# Editing an antibody Fv against a YlxR domain-containing protein

The starting design was an antibody Fv modelled against a YlxR domain-containing protein from Desulfitobacteriaceae.

Target: MKTKKIPMRMCLGCQEMKPKKELLRIVKVQDDVLEFDETSKKNGRGAYLCKDQACLEKAVKQRKFQKILGLDPSEEVLGKLGKQCDLP

Starting design: VH: QVQLVQSGAEVKKPGASVKVSCKASGYTFTDYSIHWVRQAPGQGLEWMGYISPLIGVSKYAQNFQDRVTMTRDTSISTAYMELSRLRSDDTAVYYCARLFDLKKKVYAMDYWGQGTTVTVSS VL: DIVMSQSPSSLSASVGDRVTITCKSSQSLYNSDKGKNDLAWYQQKPGKSPKLLIYWASTRASGVPDRFSGSGSGTDFTLTISSLQPEDFATYYCQQWYSGLTFGQGTKLEIK

Modelled complex:
């Protein structure tokens, strides 16, 4: 009997597969705006990020949000994501 | 030749605020976080928090959370630390320091500013 | 917070001596994801800014003389100066970044 698998998603920053529950979700909403999806329930194309400042900064430097979702996040969205990242 | 050059000494009254600047040169400012560490006379080092110049996000040590603000201006490669509601035990030398390597998650500090003496007296 | 305790608080030694300073953390600093201990050592001379000596418990920073070495793992760490020089008169601090950032209280080394 197969065991149930934990949902896995790739982090935009480190590009490693991680349990979805451990990741922050960023979603592109209908009016071409990026939002931090705190509940993981918003509709739209999403991408995922570790709760880790190194991953967030790597995604920003490499313009991964633009490449995957078609636009860069606002400073407000970056601030919200950064607040969720762990201290070392 | 990496350099962090801080603003000059400050003398303040209790209840005032102080804003210390830290100008970086010799490297790409947005590639490294800037940490703030203080040292009271005859005492050890106390970490206050850091700012990421790339994304503008700051994180503060718990005991400074309600009094400290860390900001930056990337156009002049400068970080700032403002401490409000000063009291006499805030008298210290305040240092800015560059985080060694965020990618490898080495949160040691490889270059330090010269320090800024802040004296709080009535 | 992780408490960092250094010993001794101060010591005097002669040029040429082997000196050992210890740092103990209130919890393990070993990060299994990295296979490293999240610990650094700093030197601070009177009136000067701290200088990074060692990171990852045992890796010497660039430009640091070979007489400085770090060792230890988990909760117990040691900085060793193998042959003390007059310019080594300073206060030494350990620092962790496993959870938050905290420094030891310092060890003052006086040259006799």
């Amino acid at each position: 009997m197969k065991t149930k698998k934990i949902p896995m998603r790739m982090c935009l920053g480190c590009q490693e597969m991680k349990p979805k529950k451990e990741l922050l979700r960023i979603v592109k909403v209908q009016d071409d705006v990026l939002e931090f999806d705190e509940t993981s329930k918003k509709n739209g194309r999403g991408a995922y990020l570790c709760k880790d400042q190194a991953c967030l900064e790597k995604a920003v430097k490499q313009r991964k949000f633009q490449k995957i979702l078609g636009l860069d996040p606002s400073e407000e969205v970056l601030g919200k994501l950064g607040k969720q990242c762990d201290l070392p | 030749q990496v350099q962090l050059v801080q603003s000059g000494a400050e003398v303040k009254k209790p209840g005032a605020s102080v804003k210390v600047s830290c100008k970086a040169s010799g490297y790409t400012f947005t590639d490294y976080s800037i940490h703030w560490v203080r040292q009271a006379p005859g005492q050890g080092l106390e970490w206050m928090g850091y700012i990421s110049p790339l994304i503008g996000v700051s994180k503060y040590a718990q005991n400074f959370q309600d009094r400290v603000t860390m900001t930056r201006d990337t156009s002049i490669s400068t970080a700032y630390m403002e401490l409000s509601r000063l009291r006499s035990d805030d008298t210290a030398v305040y240092y800015c320091a560059r985080l060694f390597d965020l990618k490898k998650k080495v949160y040691a500090m490889d270059y330090w500013g010269q320090g800024t003496t802040v004296t709080v007296s009535s | 917070d992780i408490v960092m305790s250094q010993s001794p608080s101060s010591l005097s030694a002669s040029v040429g001596d082997r000196v050992t300073i210890t740092c103990k953390s209130s919890q393990s600093l070993y990060n299994s994801d990295k296979g490293k201990n999240d610990l650094a050592w700093y030197q601070q001379k009177p009136g000067k800014s701290p200088k990074l000596l060692i990171y990852w418990a045992s890796t010497r920073a660039s430009g640091v003389p070979d007489r400085f070495s770090g060792s230890g793992s988990g909760t117990d760490f040691t900085l060793t100066i193998s042959s003390l020089q007059p310019e080594d008169f300073a206060t030494y601090y350990c620092q962790q970044w496993y959870s938050g950032l905290t420094f030891g209280q310092g060890t003052k080394l006086e040259i006799k």

All structures and changes in binding described here were predicted, not measured. The prefixes H: and L: mark the binder's heavy and light chains, and residues without a prefix belong to the target. Numbering is sequential along each chain.

The Fv sat across two target helices and the C-terminal tail. Along the first helix, H:Ser33 and H:Tyr50 hydrogen-bonded to Gln53, H:Ser52 hydrogen-bonded to Glu57, and H:Asp31 formed a salt bridge with Lys61. H:Leu54, H:Ile55 and H:Leu102 supplied nonpolar contact, while H:Lys105 paired with Asp52 just before the helix. H:Val57 and H:Lys59 met the second helix at Gly82. In the tail, Leu87 lay against H:Trp47, H:Tyr50 and H:Lys59. Pro88 nestled among H:Tyr107, L:Trp97 and L:Leu101 and shared a backbone hydrogen bond with L:Gly100.

Each candidate was made from the working design, the best one up to that point, and compared with it.

## Candidate 1: H:V106I + L:N31D

Once H:V106I + L:N31D was made, the binder was predicted to grip the target about as tightly as the working design did. Neither position, in CDR-H3 and CDR-L1 respectively, touched the target steadily before or after, which probably explains why an extra carbon and a new negative charge mattered little. The edits were not kept.

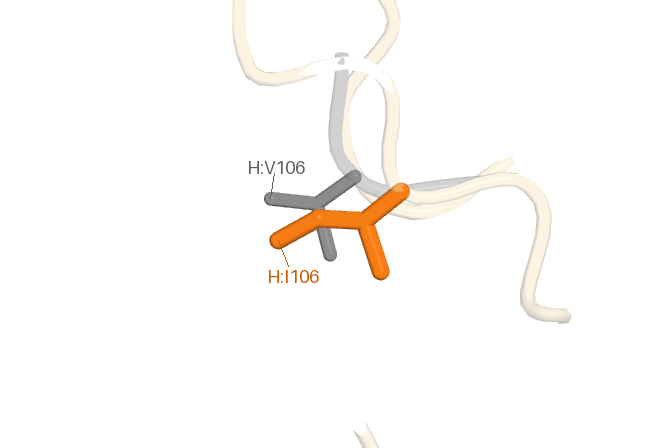
H:V106I, with no target residue near enough to draw; close-ups show the old side chain in gray, the new one in orange and target residues in blue. Only one of the repeated predictions is pictured each time, with dashes for its possible hydrogen bonds; the text counts only contacts that most of the models share.

## Candidate 2: H:L102Y + L:W97L

H:L102Y + L:W97L gave what was predicted to be a poorer binder than the working design. In CDR-H3, H:Leu102 had rested against Ala54 and Glu57, which the larger tyrosine only grazed. In CDR-L3, leucine scarcely reached Pro88, where tryptophan had offered a broad ring. H:Tyr107 gained a hydrogen bond to the Pro88 backbone, but L:Gly100 lost its own, and the salt bridge to Asp52 disappeared. Either edit could have spoiled the fit, and both were dropped.

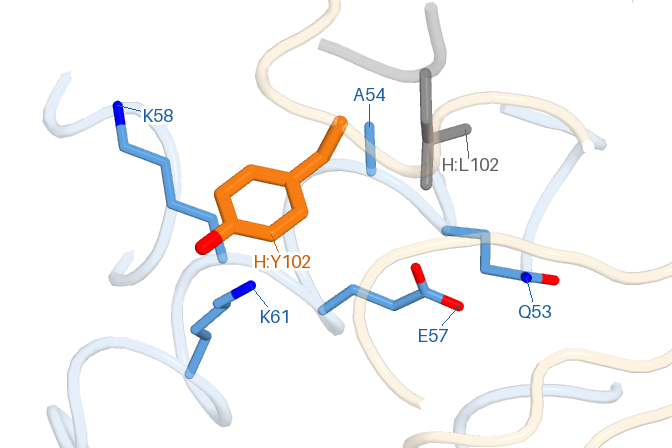
H:L102Y beside target Gln53, Ala54, Glu57, Lys58 and Lys61.

## Candidate 3: H:V106I + H:Y107F

Against the working design, H:V106I + H:Y107F was predicted to leave binding essentially unchanged. Of these CDR-H3 neighbours, H:Ile106 made no lasting target contact, and H:Phe107 leaned on Pro88 as the tyrosine had. Aromatic faces pair well with proline rings, and that arrangement survived. The working design stayed as it was.

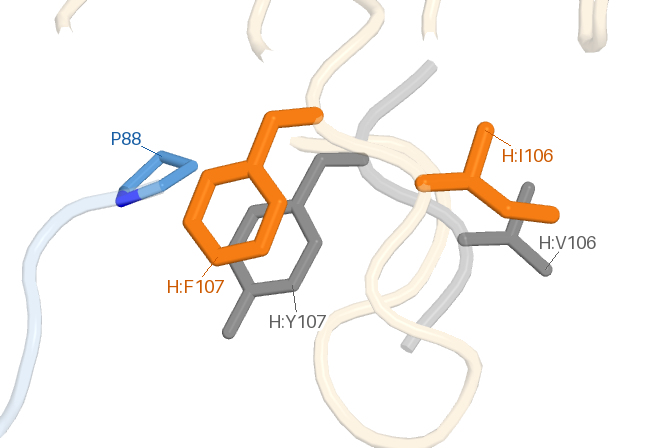
H:V106I + H:Y107F with target Pro88.

## Candidate 4: H:Y107F

Relative to the working design, H:Y107F alone made a roughly equivalent binder in the model. The ring again met Pro88, although framework residue H:Trp47 lost contact with Leu87. The tyrosine hydroxyl therefore appeared dispensable, but removing it brought no advantage and the edit was not adopted.

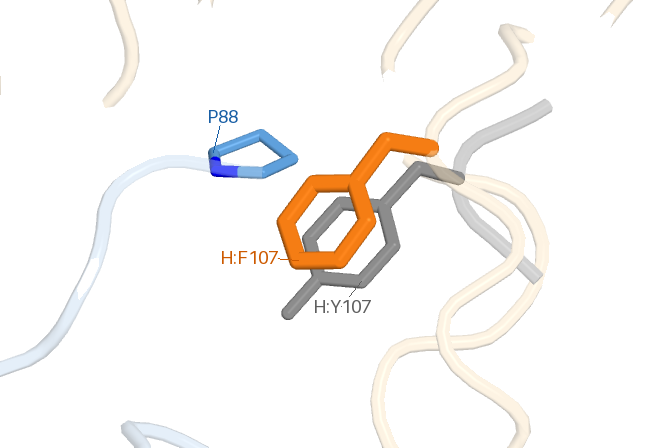
H:Y107F beside target Pro88.

## Candidate 5: H:K105H

Carrying H:K105H, the binder improved on the working design in predicted binding. The CDR-H3 lysine had formed a salt bridge with Asp52, whereas histidine both hydrogen-bonded to that residue and lay against it. An exposed salt bridge on a flexible side chain often contributes little, so a compact polar ring may have suited this spot better. The gain came despite lost packing between H:Trp47 and Leu87 and between H:Tyr50 and Gln53. This candidate became the working design.

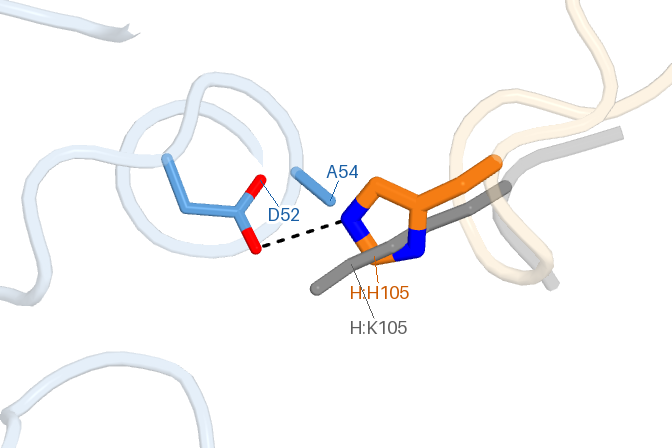
H:K105H with target Asp52 and Ala54.

## Candidate 6: H:S58A + H:V106I

The computed affinity of the H:S58A + H:V106I variant came out ahead of the working design's. Neither the CDR-H2 nor the CDR-H3 position engaged the target steadily in either form, so the contacts did not explain the gain. H:V106I had appeared earlier in neutral candidates, which hints at a role for H:S58A, but that edit was never tested alone and the background had changed. Both were carried forward.

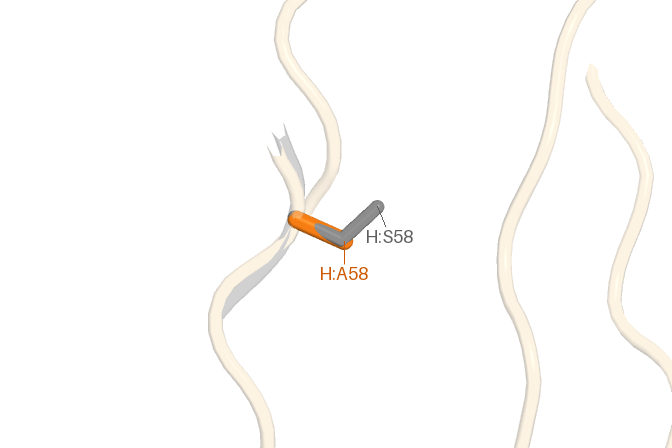
H:S58A, with no target residue close enough to show.

## Candidate 7: H:L54W + L:W97M

With H:L54W + L:W97M in place, the binder was expected to hold the target far more loosely than the working design did. H:Leu54 in CDR-H2 had fitted against Glu57 and Val60, and L:Trp97 against Pro88. The edited complex could not be modelled reliably, leaving its contacts unknown. Crowding at the helix and loss of an aromatic face at the tail were both plausible causes. Neither edit was kept.

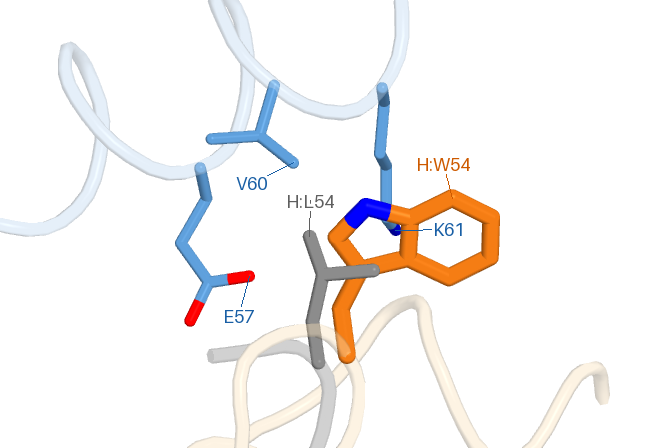
H:L54W near target Glu57, Val60 and Lys61.

## Candidate 8: H:P53T + L:R60L

H:P53T + L:R60L yielded a better predicted binder than the working design. These positions, in CDR-H2 and CDR-L2, had no persistent target contact before or after, but H:Val57 newly reached Lys83. Replacing a rigid proline may have let CDR-H2 settle against the second helix, although the effects of the two edits were not separated. Both joined the working design.

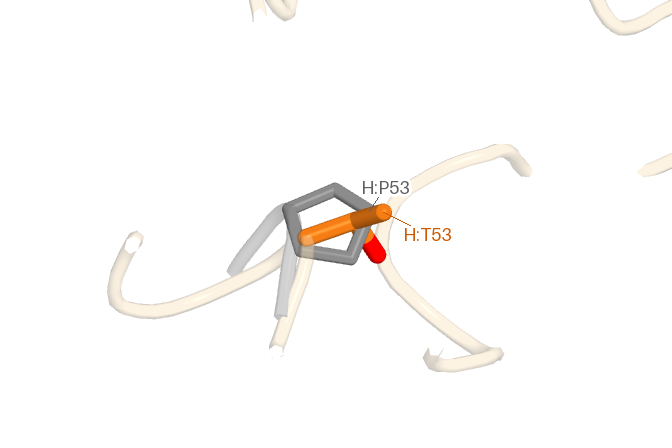
H:P53T, with no target residue within drawing distance.

## Candidate 9: H:L102K

Against the working design, H:L102K was predicted to leave a far poorer binder. Leucine had lain along Gln53, Ala54 and Glu57. Lysine kept those contacts and added a hydrogen bond to Gln53 and a salt bridge with Glu57. However, H:Ser33 lost its bond to Gln53, H:Tyr50 left Leu87, and H:Leu54 left Lys61. The new polar contacts may not have repaid that disruption and the cost of stripping water from a charge. Leucine was retained.

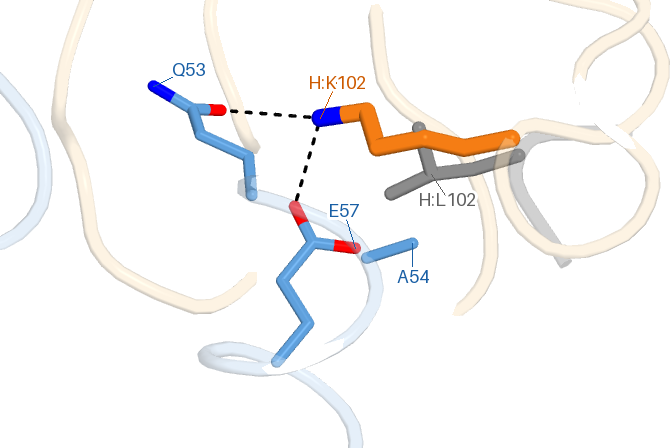
H:L102K with target Gln53, Ala54 and Glu57.

## Candidate 10: H:S33Y

Relative to the working design, H:S33Y made the Fv a much poorer binder in the model. The small CDR-H1 serine had hydrogen-bonded to Gln53. Tyrosine bonded to and pressed against both Gln53 and Glu57, and H:Lys59 gained a bond to the Pro88 backbone. Yet H:Val57 came away from Gly79 and Gly82, and H:Tyr50 from Leu87, suggesting that the bulky ring displaced the rest of the interface. The edit was discarded.

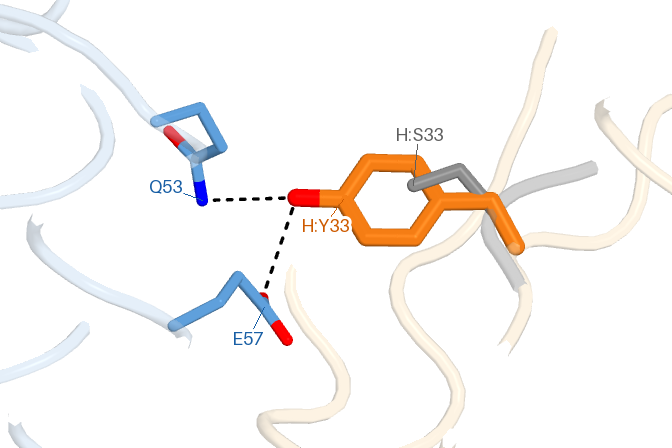
H:S33Y beside target Gln53 and Glu57.

## Candidate 11: H:S52Y

Carrying H:S52Y, the binder was severely impaired in predicted binding compared with the working design. The CDR-H2 serine's hydrogen bond to Glu57 gave way to tyrosine lying against Gln53. H:Ser33 lost its bond to Gln53, and H:Val57 its contact with Lys83. Although both side chains carry a hydroxyl, tyrosine probably held it too far out to serve the same role. Serine stayed.

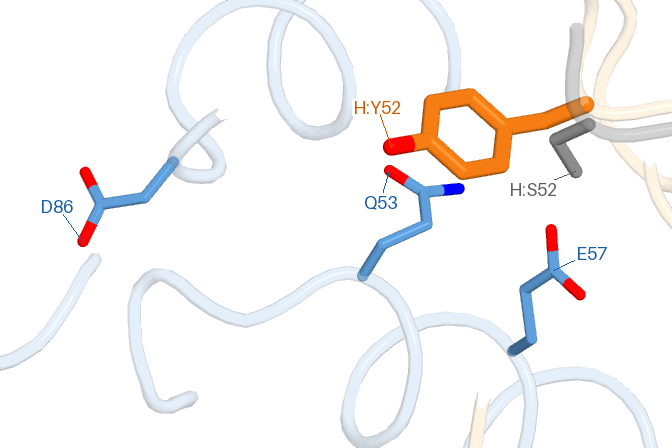
H:S52Y with target Gln53, Glu57 and Asp86.

## Candidate 12: H:S33A + H:V57A

The modelled affinity of the H:S33A + H:V57A variant fell behind that of the working design. Lacking a hydroxyl, H:Ala33 gave up the bond to Gln53. In CDR-H2, valine had covered Gly79, Gly82 and Lys83, whereas alanine reached only Gly82. Glycines leave a helix surface open, and alanine may have been too small to fill it. H:Ile55 gained contact with Val60, but other contacts with Gly82 and the tail were lost. The cost could not be divided between the edits, and both were set aside.

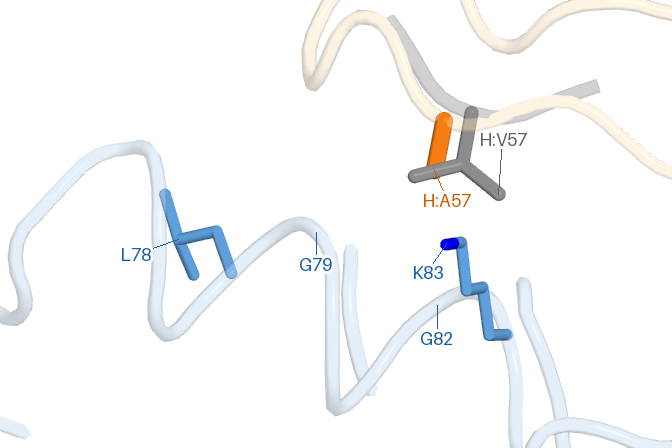
H:V57A facing target Leu78, Gly79, Gly82 and Lys83.

## Candidate 13: H:T53P + H:H105K

Once H:T53P + H:H105K restored two starting residues, the binder was predicted to grip far more loosely than the working design. Lysine recovered its salt bridge with Asp52 in place of histidine's hydrogen bond and close packing. Neither H:Thr53 nor H:Pro53 touched the target steadily. The result agreed with the earlier preference for histidine, while proline's share remained uncertain. Both reversions were rejected.

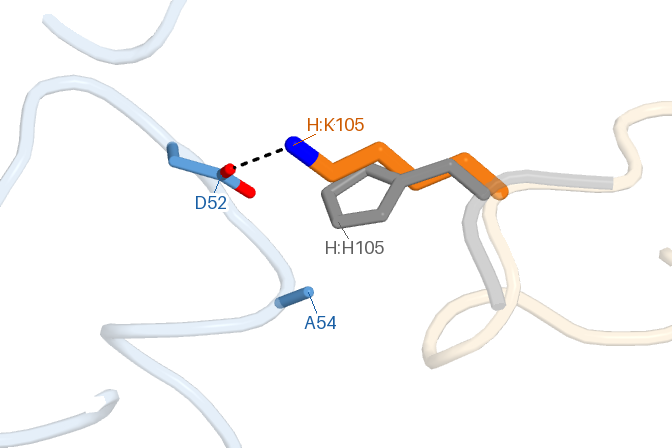
H:H105K beside target Asp52 and Ala54.

## Candidate 14: H:Y50H + H:L54I

H:Y50H + H:L54I, both in CDR-H2, produced a weaker predicted binder than the working design. H:Tyr50 had supported Leu87 and Pro88, while the smaller histidine merely brushed Gln53 and Pro88. H:Ile54 preserved leucine's contacts with Glu57, Val60 and Lys61. Elsewhere H:Ile55 reached Val60, but H:Val57 parted from Lys83 and L:Leu101 from Pro88. A looser hold on the tail was a plausible cause, though neither edit was isolated. The pair was dropped.

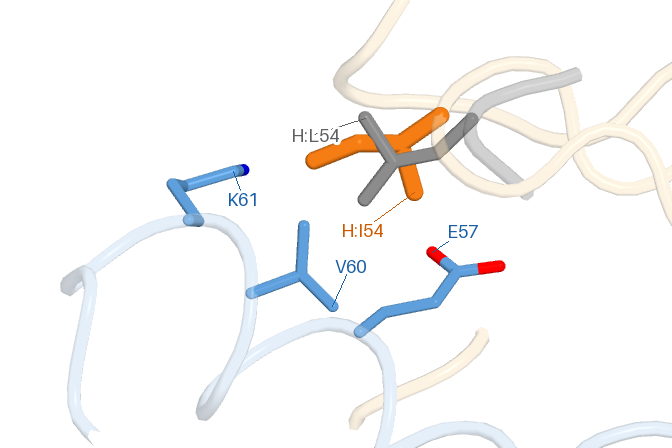
H:L54I with target Glu57, Val60 and Lys61.

## Candidate 15: H:L54N + H:I55L

Against the working design, H:L54N + H:I55L was predicted to weaken binding greatly. Asparagine hydrogen-bonded to the Glu57 backbone but gave up leucine's packing against Glu57, Val60 and Lys61. Next to it in CDR-H2, H:Leu55 kept contact with Leu56 and added Glu57 and Val60. Meanwhile H:Ser33 lost Gln53, and H:Val57 lost Gly79 and Gly82. Together, the added polarity and altered branching may have unseated the loop. Neither edit was carried forward.

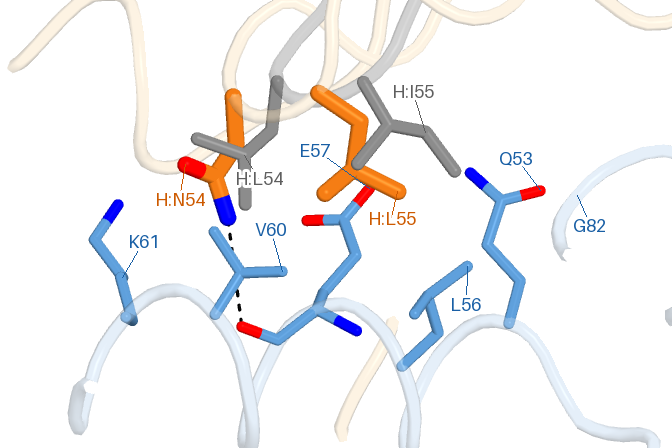
H:L54N + H:I55L among target Gln53, Leu56, Glu57, Val60, Lys61 and Gly82.

## The final design

The best design was candidate 8, carrying H:P53T + H:S58A + H:K105H + H:V106I + L:R60L. It was predicted to bind far better than the starting design, and its interface was modelled with confidence.

Final design: VH: QVQLVQSGAEVKKPGASVKVSCKASGYTFTDYSIHWVRQAPGQGLEWMGYISTLIGVAKYAQNFQDRVTMTRDTSISTAYMELSRLRSDDTAVYYCARLFDLKKHIYAMDYWGQGTTVTVSS VL: DIVMSQSPSSLSASVGDRVTITCKSSQSLYNSDKGKNDLAWYQQKPGKSPKLLIYWASTLASGVPDRFSGSGSGTDFTLTISSLQPEDFATYYCQQWYSGLTFGQGTKLEIK

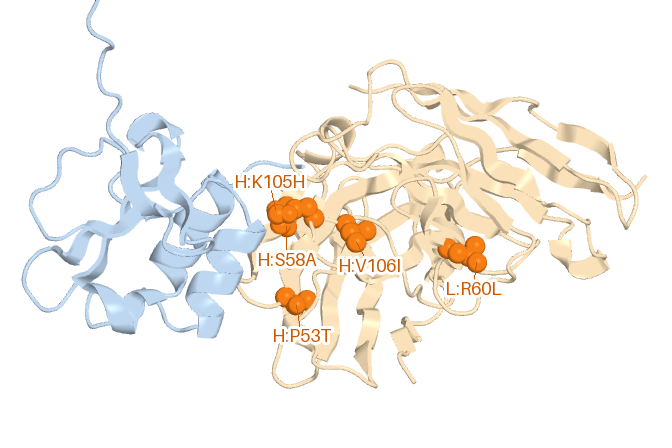
The whole final complex, with the target in pale blue, the binder in pale orange and side chains that differ from the start as orange spheres.

## What the predictions favored

Along the target's first helix, the predictions favored small hydrogen-bonding side chains, H:Ser33 for Gln53 and H:Ser52 for Glu57, flanked by aliphatic H:Leu54, H:Ile55 and H:Leu102. Acidic H:Asp31 paired with Lys61, though it was never varied. Opposite Asp52, H:His105 was preferred to lysine, the only gain traced to a single edit.

At the second helix, the favored design placed H:Val57 over the glycines and used H:Lys59, also never varied, to bond to the backbone. The tail was held by the rings of H:Tyr50, H:Tyr107 and L:Trp97, with L:Leu101 and the L:Gly100 backbone. Phenylalanine served about as well in place of H:Tyr107. Further gains came from paired edits at loop positions without steady target contact.

The predictions argued against tyrosine at either interface serine and against lysine in place of H:Leu102. Less directly, paired edits argued against shrinking H:Val57, H:Tyr50 or L:Trp97, or making H:Leu54 bulky or polar. New hydrogen bonds and salt bridges did not improve predicted binding when the fit across the helices and tail was disturbed.